The binder covered a largely helical surface of a TrmB transcriptional regulator from Methanomicrobiales, extending onto nearby strand and loop residues rich in lysine and arginine. Nothing here was measured: structures and outcomes alike were computed.

Target sequence: MGPDTVVHLSDTDIEIIDILSDVGLKSGEARVLVVLFKGYDLTSRELERISDLRQPEVSIAINQLIKRSWVYVTSHITEKKGRPVKVYSLQRSIDEILDQIKGEIEGDYRRKIEVIERVRVMVREAKETE

Starting minibinder, 94 residues: SEEEEKAEEKRIMENVQRHLKKFGITLSADVYYEDGELYLDIDGFLDENGNEIELTLEELIEIHEYAKRELGDEKDPLSRNLIKYLRLLIEKKQ

Predicted structure:
């Protein structure tokens, strides 16, 4: 956590979360991702507070972001009690993440177009054998 | 006290793990006190060898029903959040 520990989701951040949700991210994933876009390395507790999600929601979201290789985990020992604390960080740049989302959307669209072209061929071939 | 807090952390975790052991899994989670309040972080499930596993939809449903029945009256946040965590995982797979 940097010197500016007052981190919150702005109206712009909420708009970005909504847009990412509309294009296919689960709501919790979008929310955690946008919190991390702010550039801080954050603990699970900090993610809960900033994202306004509860721990199970944060856990599921963060695990998905780790599976996507967008987020990674480190651990630190806090002075309090010496217990290691997991810290979550972006593994990729914001641009790389957005490019990957764009590519997934383009791939889905292309696959749907290919299905329709396959139907065209199947229908034509069926008529030719009549 | 710190000693009482650590005992409570251990007691809560041992109860949850005892129940999950019936399914051959353990919960990867931390339960801890911070500023006099009890908190938790659930990371997921581990198999008998300590490796992370992803449970099938059928397994999640079975464990969720079991947890609601056996842990539903527990007041600690680990039991409550485990039940919610299982429900959310089921919803994700549906």
């Amino acid at each position: 956590m940097g010197p500016d520990t007052v981190v919150h989701l702005s109206d712009t951040d909420i708009e970005i979360i909504d847009i990412l949700s509309d294009v296919g991210l689960k709501s919790g994933e979008a929310r955690v991702l946008v919190v991390l876009f702010k550039g801080y390395d954050l603990t699970s507790r900090e993610l809960e507070r900033i994202s306004d999600l509860r721990q199970p929601e944060v856990s599921i979201a963060i695990n998905q972001l780790i599976k996507r290789s967008w987020v990674y985990v480190t651990s630190h020992i806090t002075e309090k009690k010496g217990r290691p604390v997991k810290v979550y960080s972006l593994q990729r740049s914001i641009d790389e993440i957005l490019d990957q989302i764009k590519g997934e959307i383009e791939g889905d669209y292309r696959r749907k177009i290919e299905v329709i072209e396959r139907v065209r061929v199947m229908v034509r071939e069926a008529k030719e054998t009549e | 006290s710190e000693e009482e807090e650590k005992a409570e952390e251990k007691r809560i975790m041992e109860n949850v793990q005892r129940h999950l052991k019936k399914f051959g899994i353990t919960l990867s989670a931390d339960v801890y006190y911070e500023d006099g309040e009890l908190y938790l972080d659930i990371d997921g499930f581990l198999d008998e060898n300590g490796n992370e596993i992803e449970l099938t939809l059928e397994e999640l449903i079975e464990i969720h029903e079991y947890a609601k029945r056996e842990l539903g009256d527990e007041k600690d946040p680990l039991s409550r959040n485990l039940i919610k965590y299982l429900r959310l995982l089921i919803e994700k797979k549906q």

In the starting model, the binder's third helix lay against target P56 and I60, while the backbone of its second strand hydrogen-bonded to target S59 and N63. Acidic binder residues met the surrounding positive charges. Each trial edited the incumbent, the best design up to that point.

Relative to the starting design, D30L with Y85R made a far poorer predicted binder. D30, in the first strand, had formed a salt bridge with target R83, and Y85, in the third helix, had rested on target I60. The variant could not be placed reliably. Removing a charge pair and bringing a charge up to a hydrophobic side chain were both plausible causes.

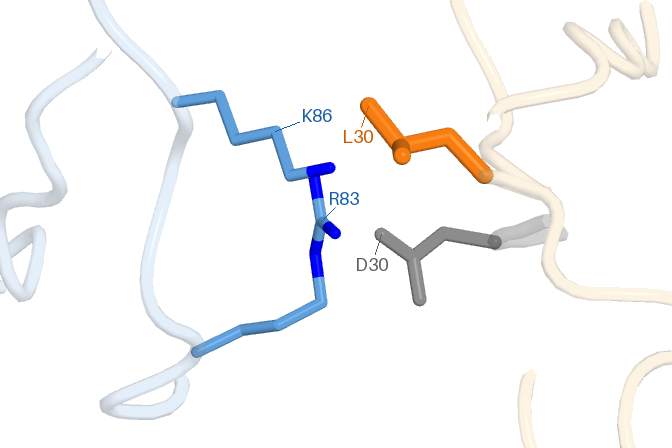
D30L, laid onto the earlier pose beside target R83 and K86, with the old side chain gray, the new one orange and target residues blue. In every panel, a dashed line is a polar contact in that particular model; the text counts only contacts that most of the models share.

For E54D with N81H, the call was weaker predicted binding. The binder's loop residue E54 had paired with target K67, and its third-helix N81 had touched target P56. The new pose was uncertain, so the shorter reach of aspartate and the bulk of histidine remained only possible explanations.

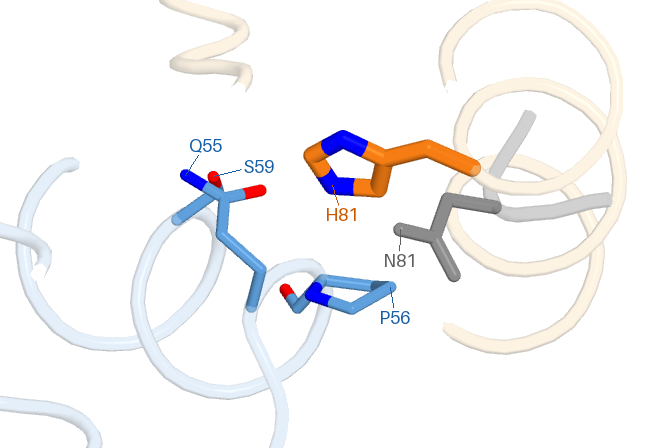
N81H with target Q55, P56 and S59.

Scoring placed E2G with E34H far below the incumbent. E2, in the first helix, had only grazed target K81, whereas E34, in the first strand, had made a salt bridge with target R45. No dependable complex emerged. Losing that bridge could explain the drop, though glycine can also destabilize a helix.

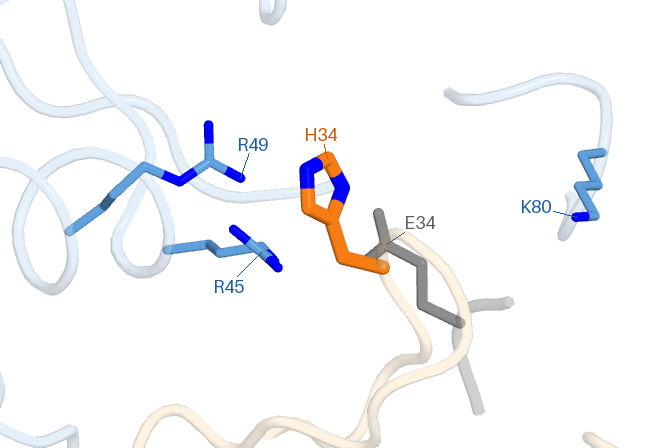
E34H with target R45, R49 and K80.

The thing to know about D41E with D43Y was that it greatly strengthened the predicted interaction. Both edits lay in the second strand. D41 had hydrogen-bonded to target S44; the longer glutamate lay against S44 and reached target Y88, forming a hydrogen bond there. Position 43 kept its backbone bond to target N63 and traded a salt bridge with target K86 for packing against it. Either the added reach or the packing may have helped, and both edits were carried forward.

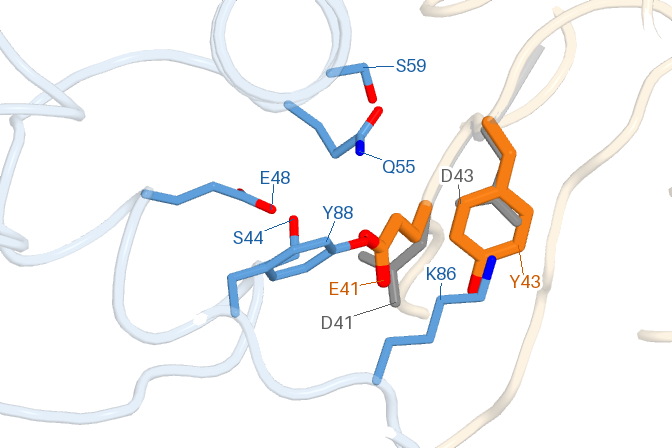
D41E and D43Y among target residues including S44, K86 and Y88.

The model said E5D with L88F weakened the interface severely. E5, in the first helix, had only brushed target K81, but the binder's L88, in the third helix, had nestled against target P56, E57 and I60. A rigid ring may have fitted poorly there, although no trustworthy pose was available to show it.

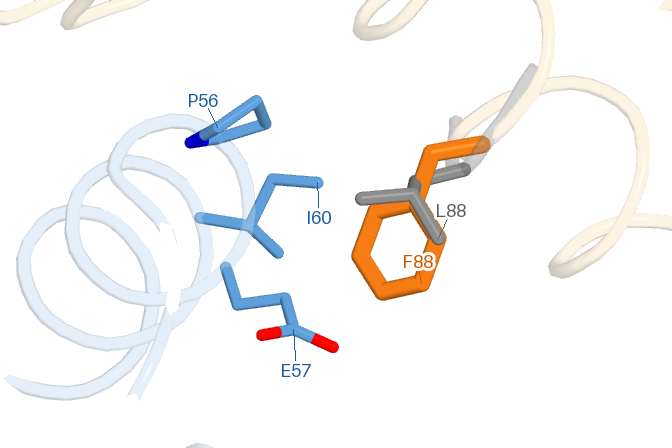
L88F with target P56, E57 and I60.

Relative to the incumbent, Y33W with L40E made a roughly equivalent predicted binder. Tryptophan, like the first-strand tyrosine it replaced, hardly reached target K81, and glutamate took over the second-strand leucine's contact with target Q55. Elsewhere, binder D35 lost its salt bridge to target K80 and Y85 left target P56, at no evident net cost. Neither edit was kept.

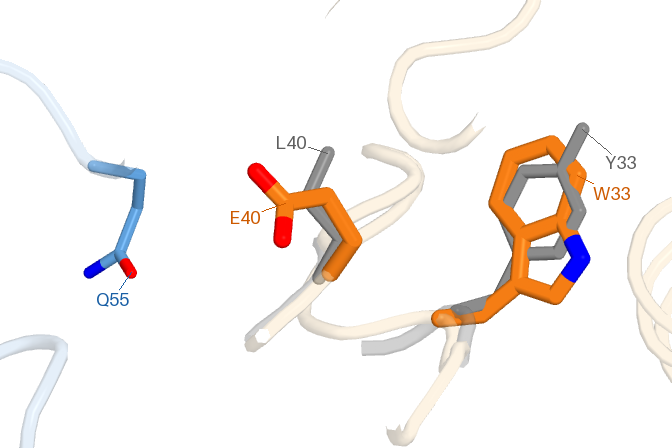
L40E and Y33W with target Q55.

For L40H with L89W, the prediction was weaker binding. Histidine still met target Q55. In the third helix, tryptophan extended leucine's contact with target I60 to N63 and Q64, and binder Y85 gained a contact with target S59. These added contacts did not explain the decline.

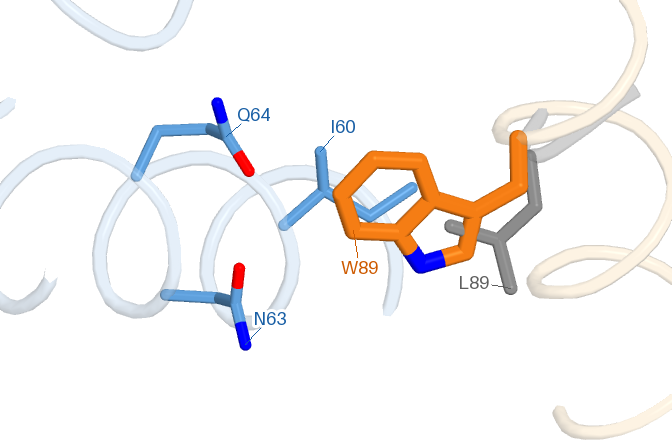
L89W with target I60, N63 and Q64.

Scoring put Y43I with K84R above the incumbent. Isoleucine preserved both the backbone bond to target N63 and the packing against target K86, suggesting that no ring was needed there. In the third helix, K84 had touched target P56 close to the like charge of target R54. Arginine kept both features, but also lay against R54 and formed a salt bridge with target E57, which may have offset the repulsion. Both edits entered the incumbent.

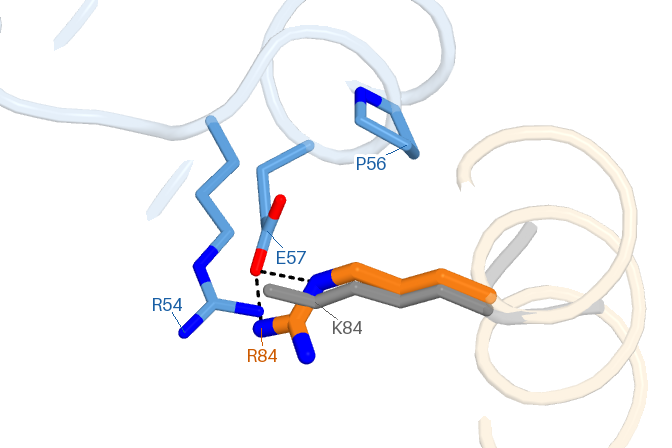
K84R with target R54, P56 and E57.

The point about Y32W with Y33K was that it weakened the modelled interaction. Both first-strand positions kept their contacts, 32 against target R83 and 33 through its backbone to target K81. The cost may have been indirect: binder E34 came near the like charge of target E79, E41 lost touch with target Q55, and I43 came away from target K86.

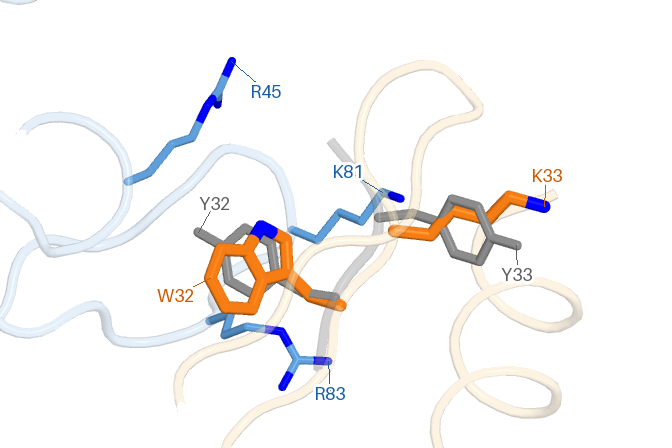
Y32W and Y33K with target R45, K81 and R83.

According to the model, Y32D with I42H left a much weaker interface. Y32 had lain against target R83, and the backbone of I42, in the second strand, had hydrogen-bonded to target Q55 and S59. The variant found no convincing placement. Histidine offers the same backbone groups, so any harm from it presumably came through side-chain fit; losing the ring at 32 was another candidate.

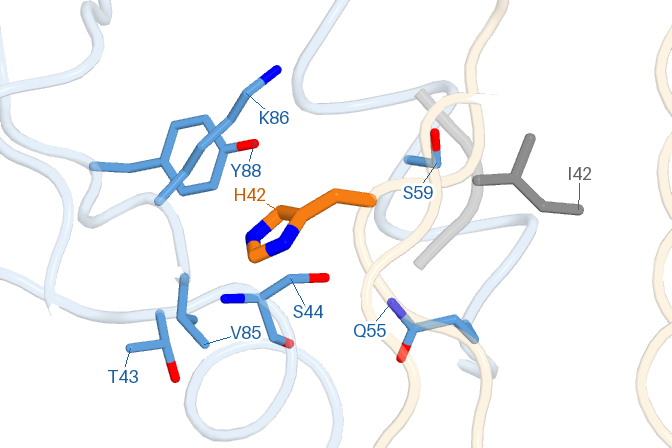
I42H among target residues including S44, Q55, S59 and Y88.

Compared with the incumbent, R84W with Y85W made a poorer predicted binder. W84 touched target R54, P56 and E57 but could form no salt bridge. W85 kept tyrosine's contacts with target P56 and I60 and added a hydrogen bond to target S59, while binder E41 slipped off target Q55. The lost charge pair, or the bulk of adjacent tryptophans, may have outweighed the new bond.

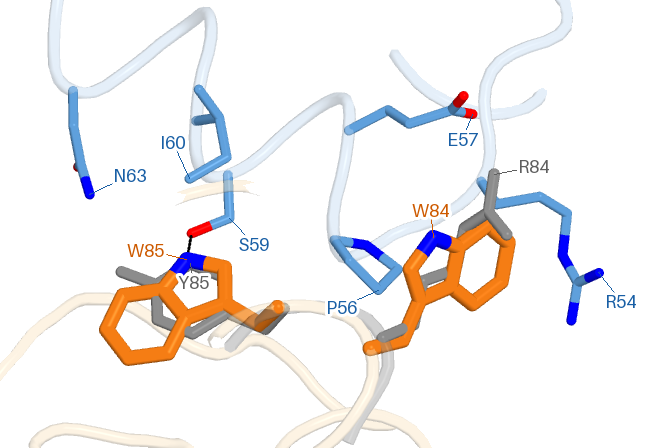
R84W and Y85W with target R54, P56, E57, S59, I60 and N63.

For E41I with R84K, the call was far weaker predicted binding. E41 had contacted target S44, Q55 and Y88, making a hydrogen bond to Y88 that an isoleucine side chain cannot offer. R84 had paired with target E57, which lysine had not done in the earlier design. With the pose unresolved, a hydrophobic group in polar surroundings was one possible cause.

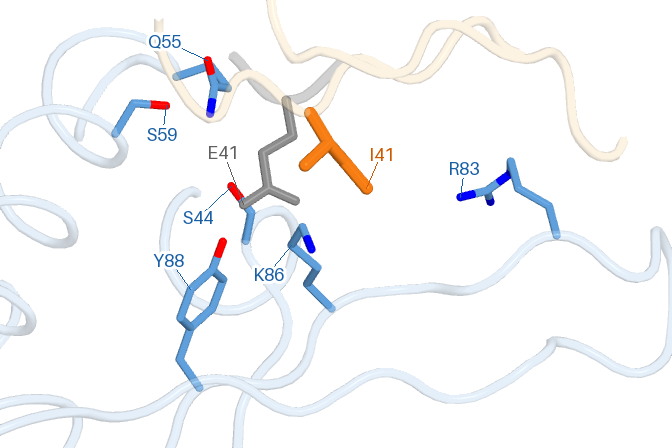
E41I, laid onto the earlier pose, among target residues including S44, Q55 and Y88.

Scoring ranked Y32F with E41I far beneath the incumbent. Phenylalanine retained the ring that had met target R83, dropping only the hydroxyl, yet again no reliable complex formed. Two large declines sharing E41I pointed toward a need for a polar side chain at 41, although that edit was never tested alone.

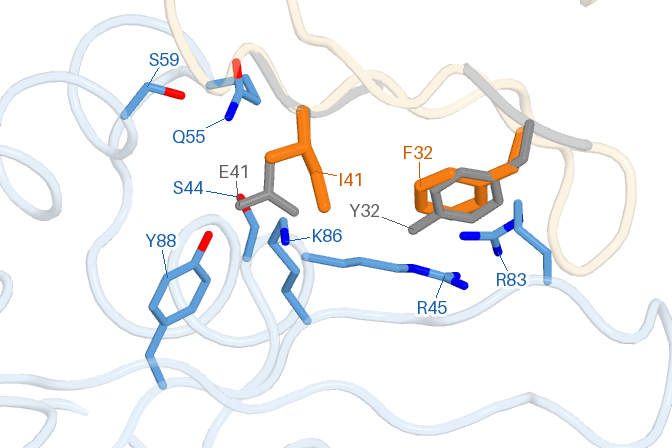
E41I and Y32F, laid onto the earlier pose, among target residues including R45, Q55, R83 and Y88.

What mattered about E34Y with L88I was that it sharply weakened the predicted interaction. Tyrosine removed the charge that had paired with target R45, and isoleucine moved the branch point of the side chain that had fitted against target P56, E57 and I60. The pose was doubtful, and either change could have been responsible.

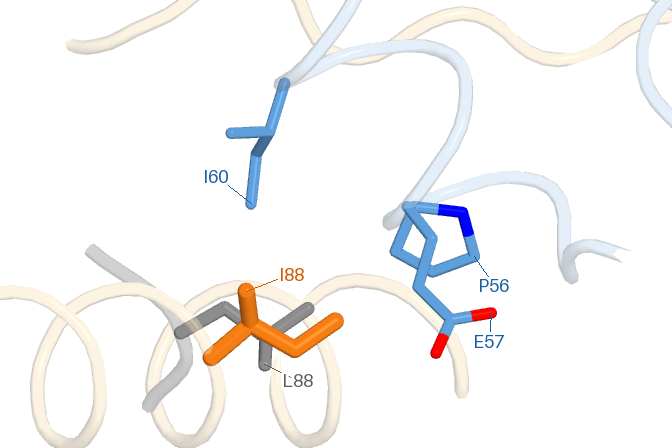
L88I with target P56, E57 and I60.

The model indicated that E34I with I42Y greatly weakened the interface. Target R45 again lost its acidic partner, and a large ring arrived where the binder's backbone had bonded to target Q55 and S59. Crowding of that strand was conceivable, but the variant's placement was too uncertain to tell.

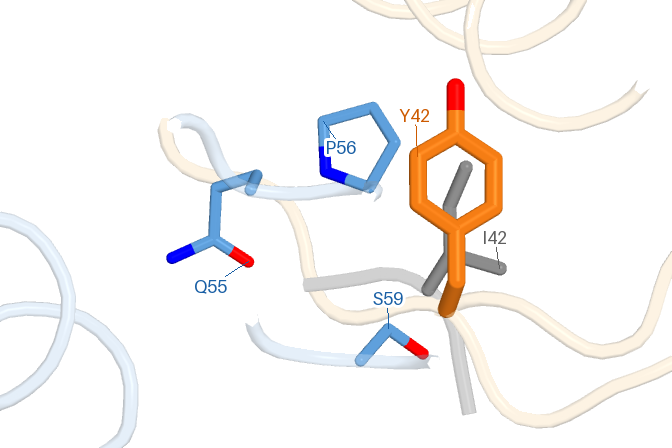
I42Y with target Q55, P56 and S59.

Relative to the incumbent, L40G with R84E made a better predicted binder. Glutamate stayed against target P56 and exchanged the bridge to target E57 for one to target R54, turning a repulsion into an attraction, which plausibly helped. Glycine gave up most of leucine's contact with target Q55. Elsewhere, binder Y32 gained a contact with target R45, while E41 left target S44 and Y88 and approached the like charge of target E48. The hydrogen bond to Y88 thus appeared dispensable. Both edits were kept, and neither could be credited alone.

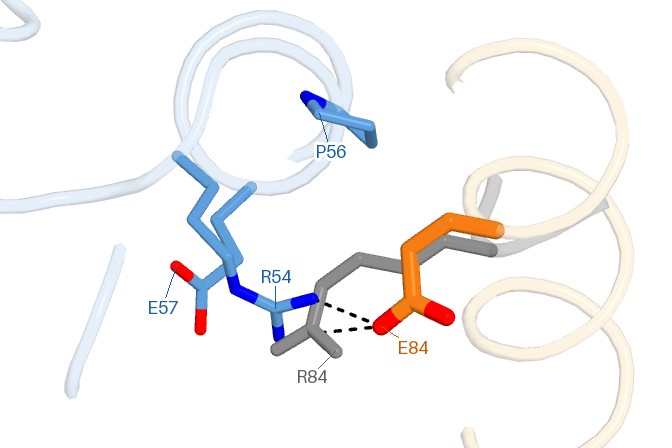
R84E with target R54, P56 and E57.

That variant was the best overall. It differed from the start by L40G, D41E, D43I and K84E, ranked far above it, and had a confidently predicted interface.

Final sequence: SEEEEKAEEKRIMENVQRHLKKFGITLSADVYYEDGELYGEIIGFLDENGNEIELTLEELIEIHEYAKRELGDEKDPLSRNLIEYLRLLIEKKQ

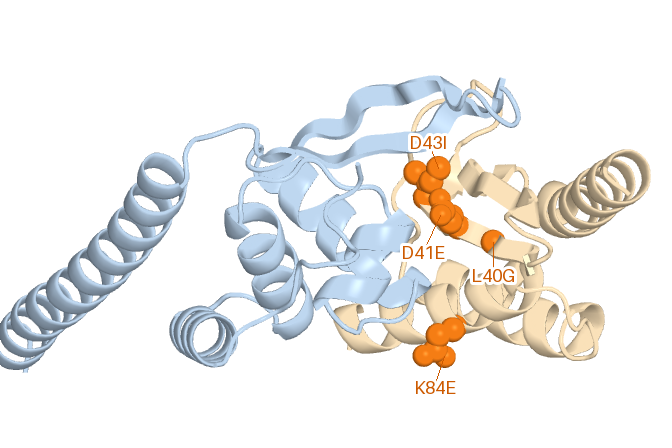
The whole final complex, with the target pale blue, the binder pale orange and side chains that differ from the start as orange spheres.

The predictions favored a binder whose third helix covered target P56 and I60 with Y85, L88 and L89, and whose second strand bonded through the backbone of I42 and I43 to target Q55, S59 and N63. Around that core they favored glutamates, with binder E34 facing target R45, E54 facing target K67, E84 facing target R54 and E41 beside target Q55, along with a tyrosine at 32 against target R45 and R83. Position 40 needed no side chain. Because edits came in pairs, the warnings were inferences: avoid removing the acid at 34, making 41 hydrophobic, putting a ring at 42, reshaping the leucine at 88, or crowding the third helix with tryptophan.